# Antibody variants against a rhodanese-related sulfurtransferase

The target is a rhodanese-related sulfurtransferase from Cyanophyceae, or possibly one domain of it. The site spans a helix, the loop after it, and nearby strands and loops.

Target sequence: MINGSRSGHMSLLHGSDFLQKAAAARLQIREVDAKGVKHLIADGATVIDVREAEEFEAGHIPGAINVRSSILSQQAPRILKDQAHSLVVVCAGGNRSAIAALELQALGYTAVASLQAGLRDWPDALVRPVAAGC

Starting antibody Fv: VH: QVQLVQSGAEVKKPGASVKVSCKGSGYTFTSYDMHWVRQAPGQRLEWIGEILTKSGQAYYNQKFKGRVTLTVDISASTAYMELSSLRSEDTAVYYCARDVLAGRLGLALDVWGQGTLVTVSS VL: DVVMTQSPLSLPVTPGEPASISCRSSQSLLPKYWLKRFNWYLQKPGQSPQLLIYGVSNRASGVPDRFSGSGSGTDFTLKISRVEAEDVGVYYCMQISILSDTFGQGTKVEIK

This is the structural model for those sequences.
């Protein structure tokens, strides 16, 4: 049993409750490594990056769609209408994406994987959005 | 043929509400979601929101949040848009449009209703 | 929010000549999957809008092959290789974003 308190500088998704939720989620989802993500992309999977926009803008997997974790469950039904479509969820370390993958499964998405170790250890170059103007 | 037929034109005073209907025919109503779009005279098309016809879950342009309500009656194959606290700048033609999945993540508004003119004047 | 800016806003044309309409997004539509959420609509005089191009470059059913779409990043283009009288109307680009859908201002195409 964990009775941890939250840091004043961390989001509600970071702390002992967050880590417990992520660990529980990892038991109920499919996790893949970077090689697995590349194979899924080659087979037509869509990469969902659940980090904050600033993290995404600093570098992401080519072709990824940014939907921050706090809005994913509310927005997914309107933006990911094909629940059978193959999805790979990613974040920095794999914890947010594990929770997000479980949320998507609960919404009826049948082909969801999570990048186990996150983008922190991603082996290839990441891309940035092209800024409008300037 | 696939068709969206909207209710007739409305004239309203400021502060009133209007409810526009959109009846789908020629297709399975719950297989496609419904969008609402308006066009003020001489202005661009403006997205109001989307309703998922199977679940009834609605999504709104933030500009209209709190004044617009989207609903569906599945048994009547009909979508509704209600706009409250009307102002003169709400004078517009209001359209329903059905979305279709075009490719994996592509969405397109492939069938549009004929439009409903709502005039708000004192 | 994403802002879509069209250019030109008015386009007088002579039948038989080419026409080109630009649409710029305030945010890049890369990665590749965002590009499939970019559409063009035509609203002919007195009519409802009709789907013209979906997914940047795919013609909707019944749309003549004189219409083509292209683009990437923040810049998208609709071309009409040989304008016909029936092509008059207002052309709108549209982007589907995560939080909302956004239309451009429209480009009015009319015969000179």
């Amino acid at each position: 049993m964990i009775n941890g308190s939250r840091s004043g500088h961390m989001s509600l998704l970071h702390g002992s409750d967050f880590l417990q939720k992520a660990a529980a989620a990892r038991l109920q989802i499919r996790e893949v490594d970077a090689k697995g993500v590349k194979h899924l992309i080659a087979d037509g999977a869509t990469v969902i990056d659940v980090r904050e926009a600033e993290e995404f803008e600093a570098g992401h997997i080519p072709g990824a769609i940014n939907v921050r974790s706090s809005i994913l469950s509310q927005q997914a039904p309107r933006i990911l209408k094909d629940q059978a479509h193959s999805l790979v969820v990613v974040c920095a370390g794999g914890n947010r994406s594990a929770i997000a993958a479980l949320e998507l499964q609960a919404l009826g998405y049948t082909a969801v994987a999570s990048l186990q170790a996150g983008l922190r250890d991603w082996p290839d170059a990441l891309v940035r959005p092209v800024a409008a103007g300037c | 043929q696939v068709q969206l037929v909207q209710s007739g034109a409305e004239v309203k005073k400021p502060g009133a509400s209007v409810k526009v209907s959109c009846k789908g025919s020629g297709y399975t109503f719950t297989s496609y979601d419904m969008h609402w779009v308006r066009q003020a005279p001489g202005q661009r098309l403006e997205w109001i929101g989307e309703i998922l016809t199977k679940s009834g879950q609605a999504y709104y342009n933030q500009k209209f949040k709190g004044r617009v309500t989207l609903t569906v009656d599945i048994s009547a194959s009909t979508a509704y848009m209600e706009l409250s606290s009307l102002r003169s700048e709400d004078t517009a033609v209001y359209y329903c449009a059905r979305d279709v999945l075009a490719g994996r993540l592509g969405l397109a508004l492939d069938v549009w209703g004929q439009g409903t003119l709502v005039t708000v004047s004192s | 929010d994403v802002v879509m800016t069209q250019s030109p806003l008015s386009l007088p044309v002579t039948p038989g000549e080419p026409a080109s309409i630009s649409c710029r997004s305030s945010q890049s539509l890369l990665p590749k999957y965002w590009l499939k959420r970019f559409n063009w609509y035509l609203q002919k005089p007195g009519q409802s809008p009709q789907l013209l191009i979906y997914g940047v470059s795919n013609r909707a059913s019944g749309v003549p092959d004189r219409f083509s779409g292209s683009g990437s990043g923040t810049d998208f283009t609709l071309k009409i290789s040989r304008v016909e009288a029936e092509d008059v109307g207002v052309y709108y680009c549209m982007q589907i974003s995560i939080l909302s859908d956004t239309f451009g201002q429209g480009t009015k195409v009319e015969i000179k």

All structures and binding outcomes here are computed, not measured. HC and LC mark the antibody's heavy and light chains, each numbered sequentially; residues without a chain label belong to the target.

## 1. HC Arg104Tyr + LC Trp34Ile

HC Arg104 rests against His85, and LC Trp34 against Ile65. By the model's reckoning, the variant binds about as well as the starting design, which is retained. Tyrosine keeps the His85 contact, while isoleucine has no steady partner and LC Pro31 leaves Gly63. Those losses may be minor, or offset by the tyrosine.

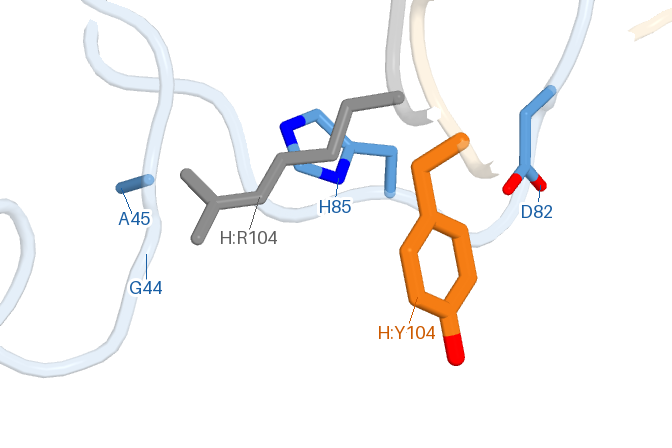
HC Arg104Tyr near Asp82 and His85, with the old side chain gray, the new one orange and target residues blue. Only one of the repeated predictions is pictured each time, with dashes for its possible hydrogen bonds; the text goes by what most predictions agree on, which may be fewer bonds.

## 2. LC Leu29Phe

LC Leu29, in CDR-L1, makes no lasting target contact. The interface is predicted to bind much as before, so the substitution is not kept. Phenylalanine also stays off the target, which may explain why, although HC Arg104 gains contact with Asp82.

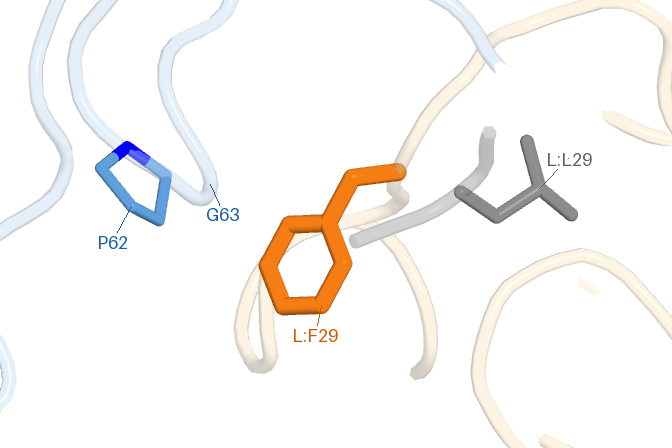
LC Leu29Phe near Pro62 and Gly63, with the old binder overlaid on the new pose.

## 3. HC Tyr59Ile

HC Tyr59, in CDR-H2, hydrogen-bonds to the Gln74 backbone and lies against Gln74, Gln75 and Arg78. The complex is predicted to bind far less tightly, and no reliable pose emerges. Isoleucine lacks both the ring and the hydroxyl, which probably hold this part of the helix.

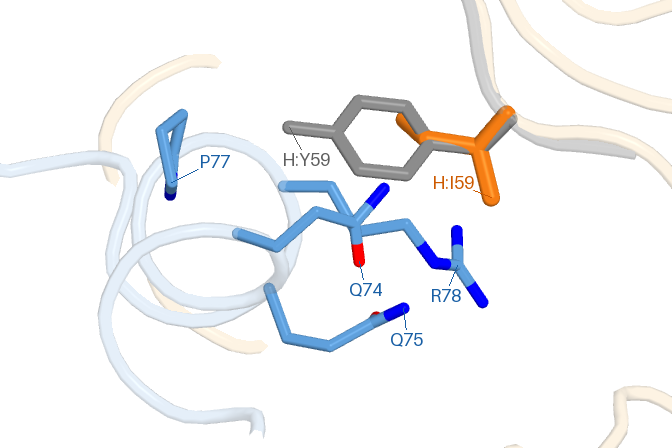
HC Tyr59Ile, overlaid on the earlier pose, near Gln74, Gln75 and Arg78.

## 4. HC Asp99Trp + LC Pro31Ile

HC Asp99, in CDR-H3, forms a salt bridge with Lys81, while LC Pro31 touches Gly63 and Ala64. Predicted affinity falls sharply, and the antibody's placement is uncertain. Replacing a charge partner of Lys81 with a bulky ring is a plausible cause, but neither substitution is tested alone.

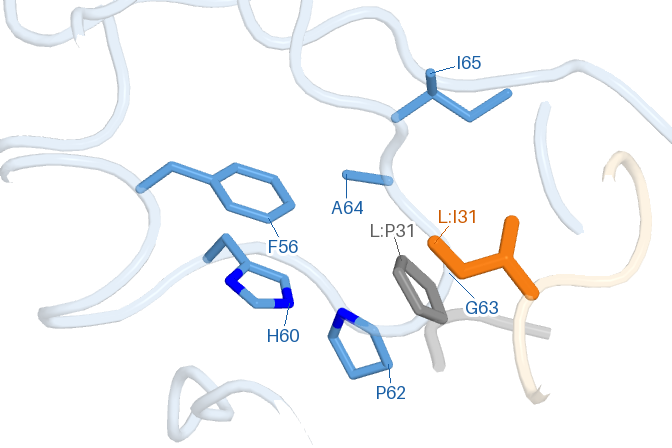
LC Pro31Ile near Gly63, Ala64 and Ile65.

## 5. HC Leu52Trp + HC Leu101His

HC Leu52 sits against Pro77 in the helix, and HC Leu101 against Asp82 in the following loop. The model rates this variant a much weaker binder and finds no dependable pose. Tryptophan may crowd the helix, or histidine may suit the loop poorly.

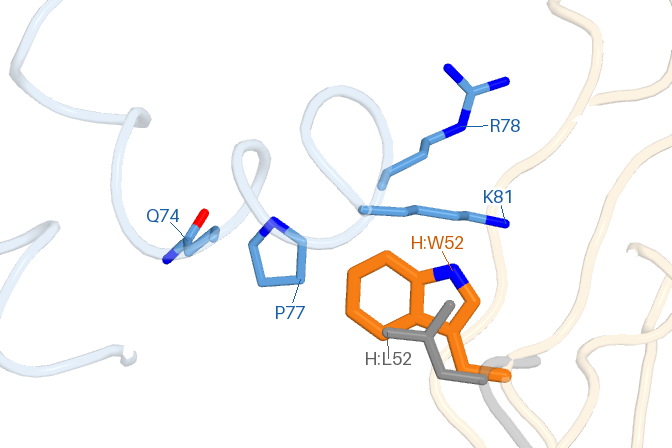
HC Leu52Trp near Pro77, Arg78 and Lys81.

## 6. HC Asp33Thr + LC Ser28Ile

HC Asp33, in CDR-H1, forms a salt bridge with Lys81, and LC Ser28 touches Val130. This interface is predicted to bind worse. Both new residues touch the same partners, but neutral threonine cannot pair with the lysine's charge, which is the likelier cost.

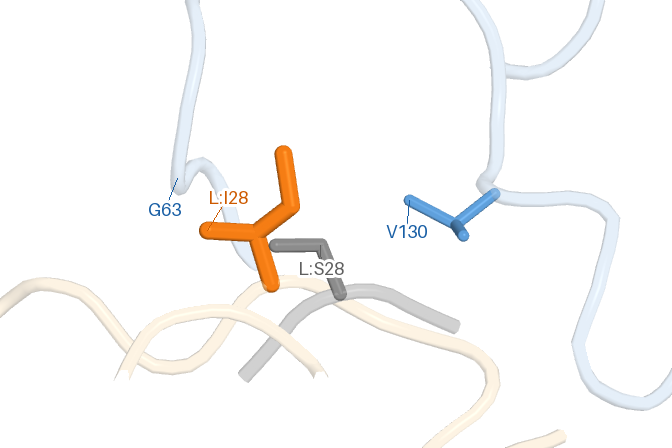
LC Ser28Ile near Gly63 and Val130, with the old binder overlaid on the new pose.

## 7. HC Tyr59Asp + LC Tyr33Thr

Both tyrosines hydrogen-bond to target backbone, HC Tyr59 at Gln74 and LC Tyr33 at Ala45. The modelled complex binds far less tightly and has no trustworthy geometry. The short replacements probably cannot span the same gaps, though their effects cannot be separated.

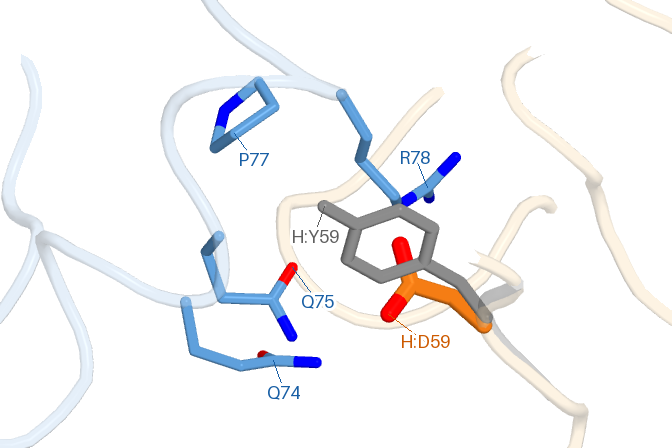
HC Tyr59Asp, overlaid on the earlier pose, near Gln74, Gln75 and Arg78.

## 8. HC Tyr59Ala

Alanine leaves only a methyl group where HC Tyr59 meets Gln74, Gln75 and Arg78. Computed affinity drops steeply, with no settled pose. Since alanine is unlikely to clash, the loss of tyrosine's own interactions is the probable reason.

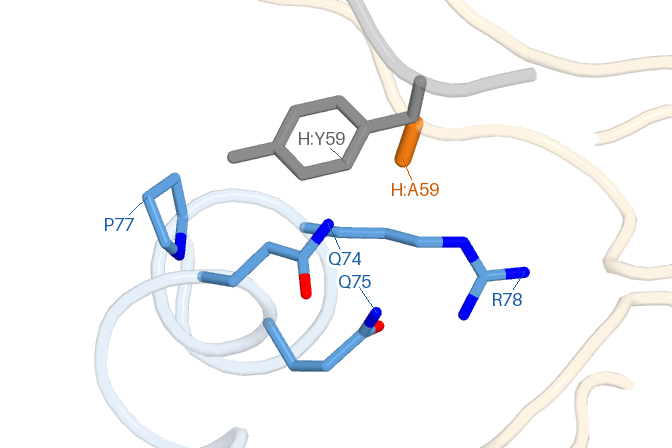
HC Tyr59Ala near Gln74, Gln75 and Arg78.

## 9. HC Leu107Val

HC Leu107, in CDR-H3, lies against Lys81. The model makes this variant a far weaker binder than the best design so far, still the starting one. Valine has no steady target contact, suggesting that leucine's extra length is needed to reach the lysine.

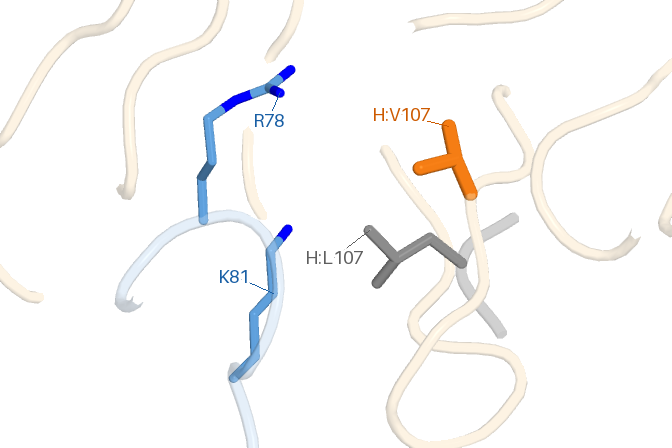
HC Leu107Val near Arg78 and Lys81.

## 10. LC Ser97Gly

LC Ser97, in CDR-L3, hydrogen-bonds to Arg78 through its backbone. The interface is predicted to bind better, and the substitution is carried forward. Glycine keeps that bond, the LC Ile98 backbone also bonds to Arg78, and LC Leu99 reaches Gln75. Glycine's flexibility may let the loop settle against the helix.

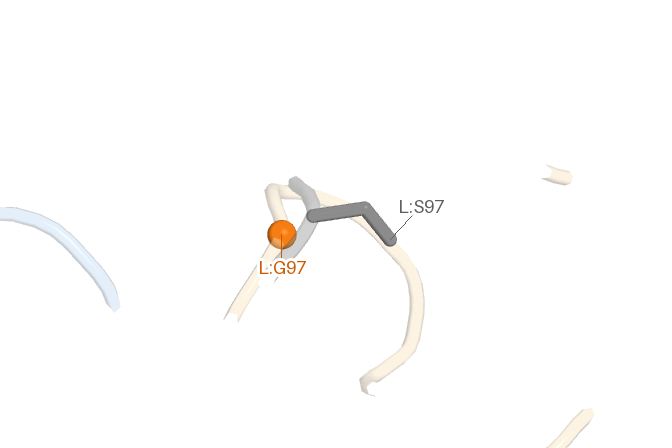
LC Ser97Gly, with no target residue close enough to draw.

## 11. HC Asp33Glu

This substitution lengthens HC Asp33, a salt-bridge partner of Lys81, without changing its charge. The complex is predicted to bind far less tightly than design 10. Glutamate only grazes Lys81. Together with the threonine in design 6, this suggests that both charge and length matter.

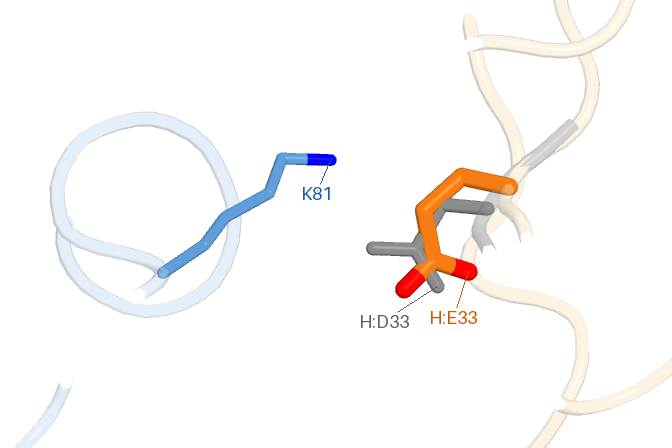
HC Asp33Glu near Lys81.

## 12. LC Leu30Asp + LC Tyr33Leu

In the best design so far, LC Leu30 has no steady partner, while LC Tyr33 touches Ile65 and Leu80 and hydrogen-bonds to the Ile79 backbone. Predicted affinity rises, and both substitutions are kept. Aspartate just brushes Val130, and leucine retains only Ile65, a suitable hydrophobic partner. These contacts do not explain the gain.

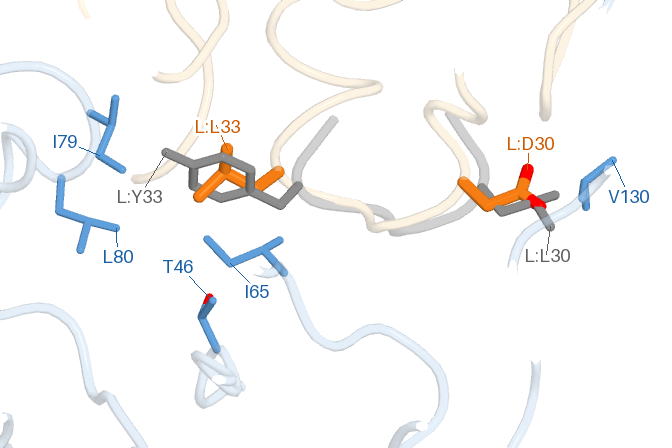
LC Leu30Asp + LC Tyr33Leu near Ile65, Ile79, Leu80 and Val130.

## 13. LC Ile98Trp

LC Ile98 sits against Val67 and Gln75, with its backbone bonded to Arg78. By the model's estimate, the variant is a much weaker binder than design 12. Tryptophan additionally reaches Ile65, Ile79 and Leu80, but the Arg78 bond disappears and LC Pro31 leaves Gly63. Its bulk probably displaces the loop.

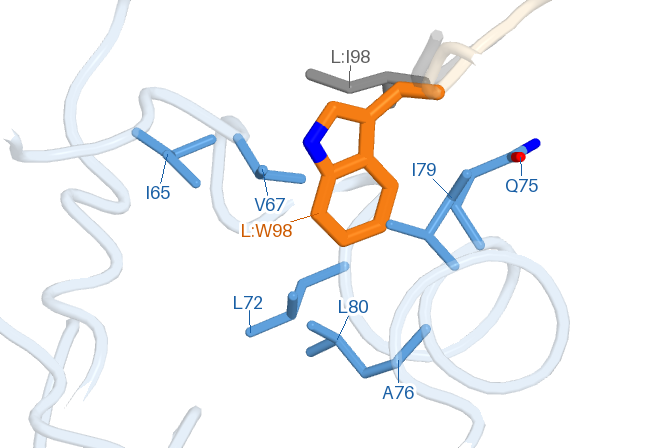
LC Ile98Trp near Ile65, Val67, Gln75, Ile79 and Leu80.

## 14. HC Tyr59Glu + LC Arg37Ile

HC Tyr59 meets Gln74, Gln75 and Arg78, while LC Arg37 touches Ile79 and hydrogen-bonds to its backbone. The interface is predicted to bind far worse, with no reliable pose. Earlier results suggest that losing the tyrosine could suffice, so the arginine's importance remains unknown.

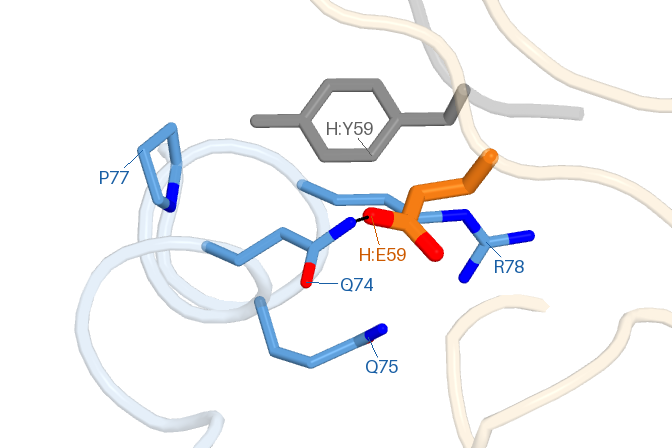
HC Tyr59Glu near Gln74, Gln75 and Arg78.

## 15. HC Leu105Tyr + LC Leu99Trp

HC Leu105 touches His85, and LC Leu99 touches Gln75. The modelled complex binds about as tightly as design 12, which is retained. Tyrosine keeps His85 and hydrogen-bonds to the Gly44 backbone, while tryptophan shifts to Arg68 and Ile71. LC Leu33 gains Leu80 and LC Trp34 gains Ile79, but LC Ile98 loses its Arg78 bond, perhaps cancelling the benefit.

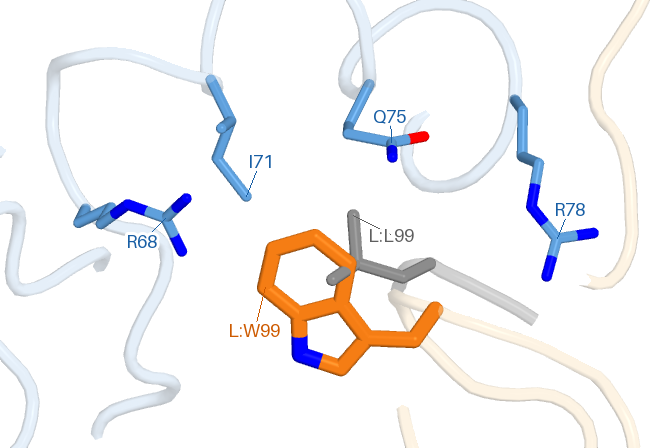
LC Leu99Trp near Arg68, Ile71 and Gln75.

## 16. HC Ala102Ile + LC Pro31Ser

HC Ala102 has no steady target contact, while LC Pro31 rests on Gly63 and Ile65. Computed affinity goes up, and both substitutions are carried forward. Serine hydrogen-bonds to the Gly63 backbone, LC Ser28 gains Pro129, and isoleucine stays off the target. Serine can donate a hydrogen bond where proline cannot, which may help, though its effect is not isolated.

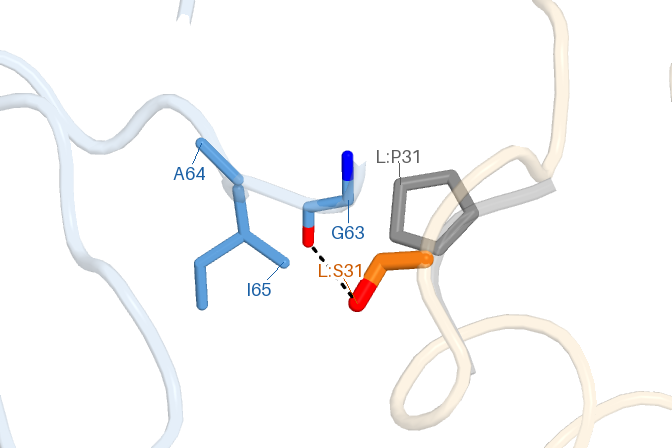
LC Pro31Ser near Gly63, Ala64 and Ile65.

## 17. LC Ile98Val

LC Ile98 still contacts Val67 and Gln75 and bonds to Arg78. The model judges the variant about as good a binder as the best design so far, and it is not adopted. Valine preserves these interactions, probably because it has a similar branched shape, although LC Ser28 loses Pro129.

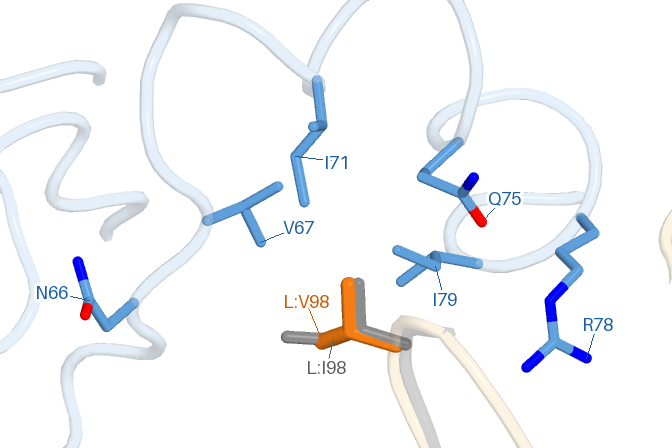
LC Ile98Val near Val67, Gln75 and Arg78.

## The final design and what the target wants

Design 16 is the best overall and is predicted to bind far better than the start. It carries HC Ala102Ile + LC Leu30Asp + LC Pro31Ser + LC Tyr33Leu + LC Ser97Gly.

Final sequence: VH: QVQLVQSGAEVKKPGASVKVSCKGSGYTFTSYDMHWVRQAPGQRLEWIGEILTKSGQAYYNQKFKGRVTLTVDISASTAYMELSSLRSEDTAVYYCARDVLIGRLGLALDVWGQGTLVTVSS VL: DVVMTQSPLSLPVTPGEPASISCRSSQSLDSKLWLKRFNWYLQKPGQSPQLLIYGVSNRASGVPDRFSGSGSGTDFTLKISRVEAEDVGVYYCMQIGILSDTFGQGTKVEIK

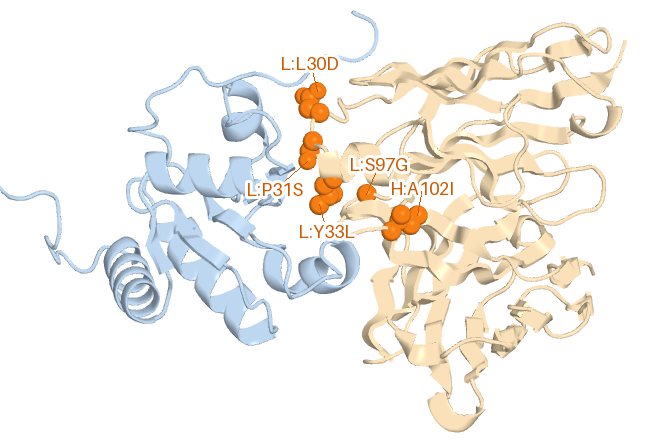
The final complex, with the target pale blue, the antibody pale orange and side chains that differ from the start as orange spheres.

The predictions favor acidic partners for the site's basic residues: HC Asp33, HC Glu50 and HC Asp99 around Lys81, and HC Glu50 and LC Asp101 at Arg78. They also favor tyrosine at HC 59 against the helix, and leucine at HC 107 to reach Lys81.

On the light chain, they favor glycine at LC 97 and a modest branched side chain at LC 98, leaving the CDR-L3 backbone bonded to Arg78. CDR-L1 is more permissive, with aspartate at LC 30, serine at LC 31 and leucine at LC 33 each favored as part of a paired substitution.

The models argue against replacing HC Tyr59, lengthening HC Asp33, shortening HC Leu107 or putting tryptophan at LC 98. Paired substitutions also suggest, less firmly, avoiding the loss of acids around Lys81 and added bulk beside Pro77.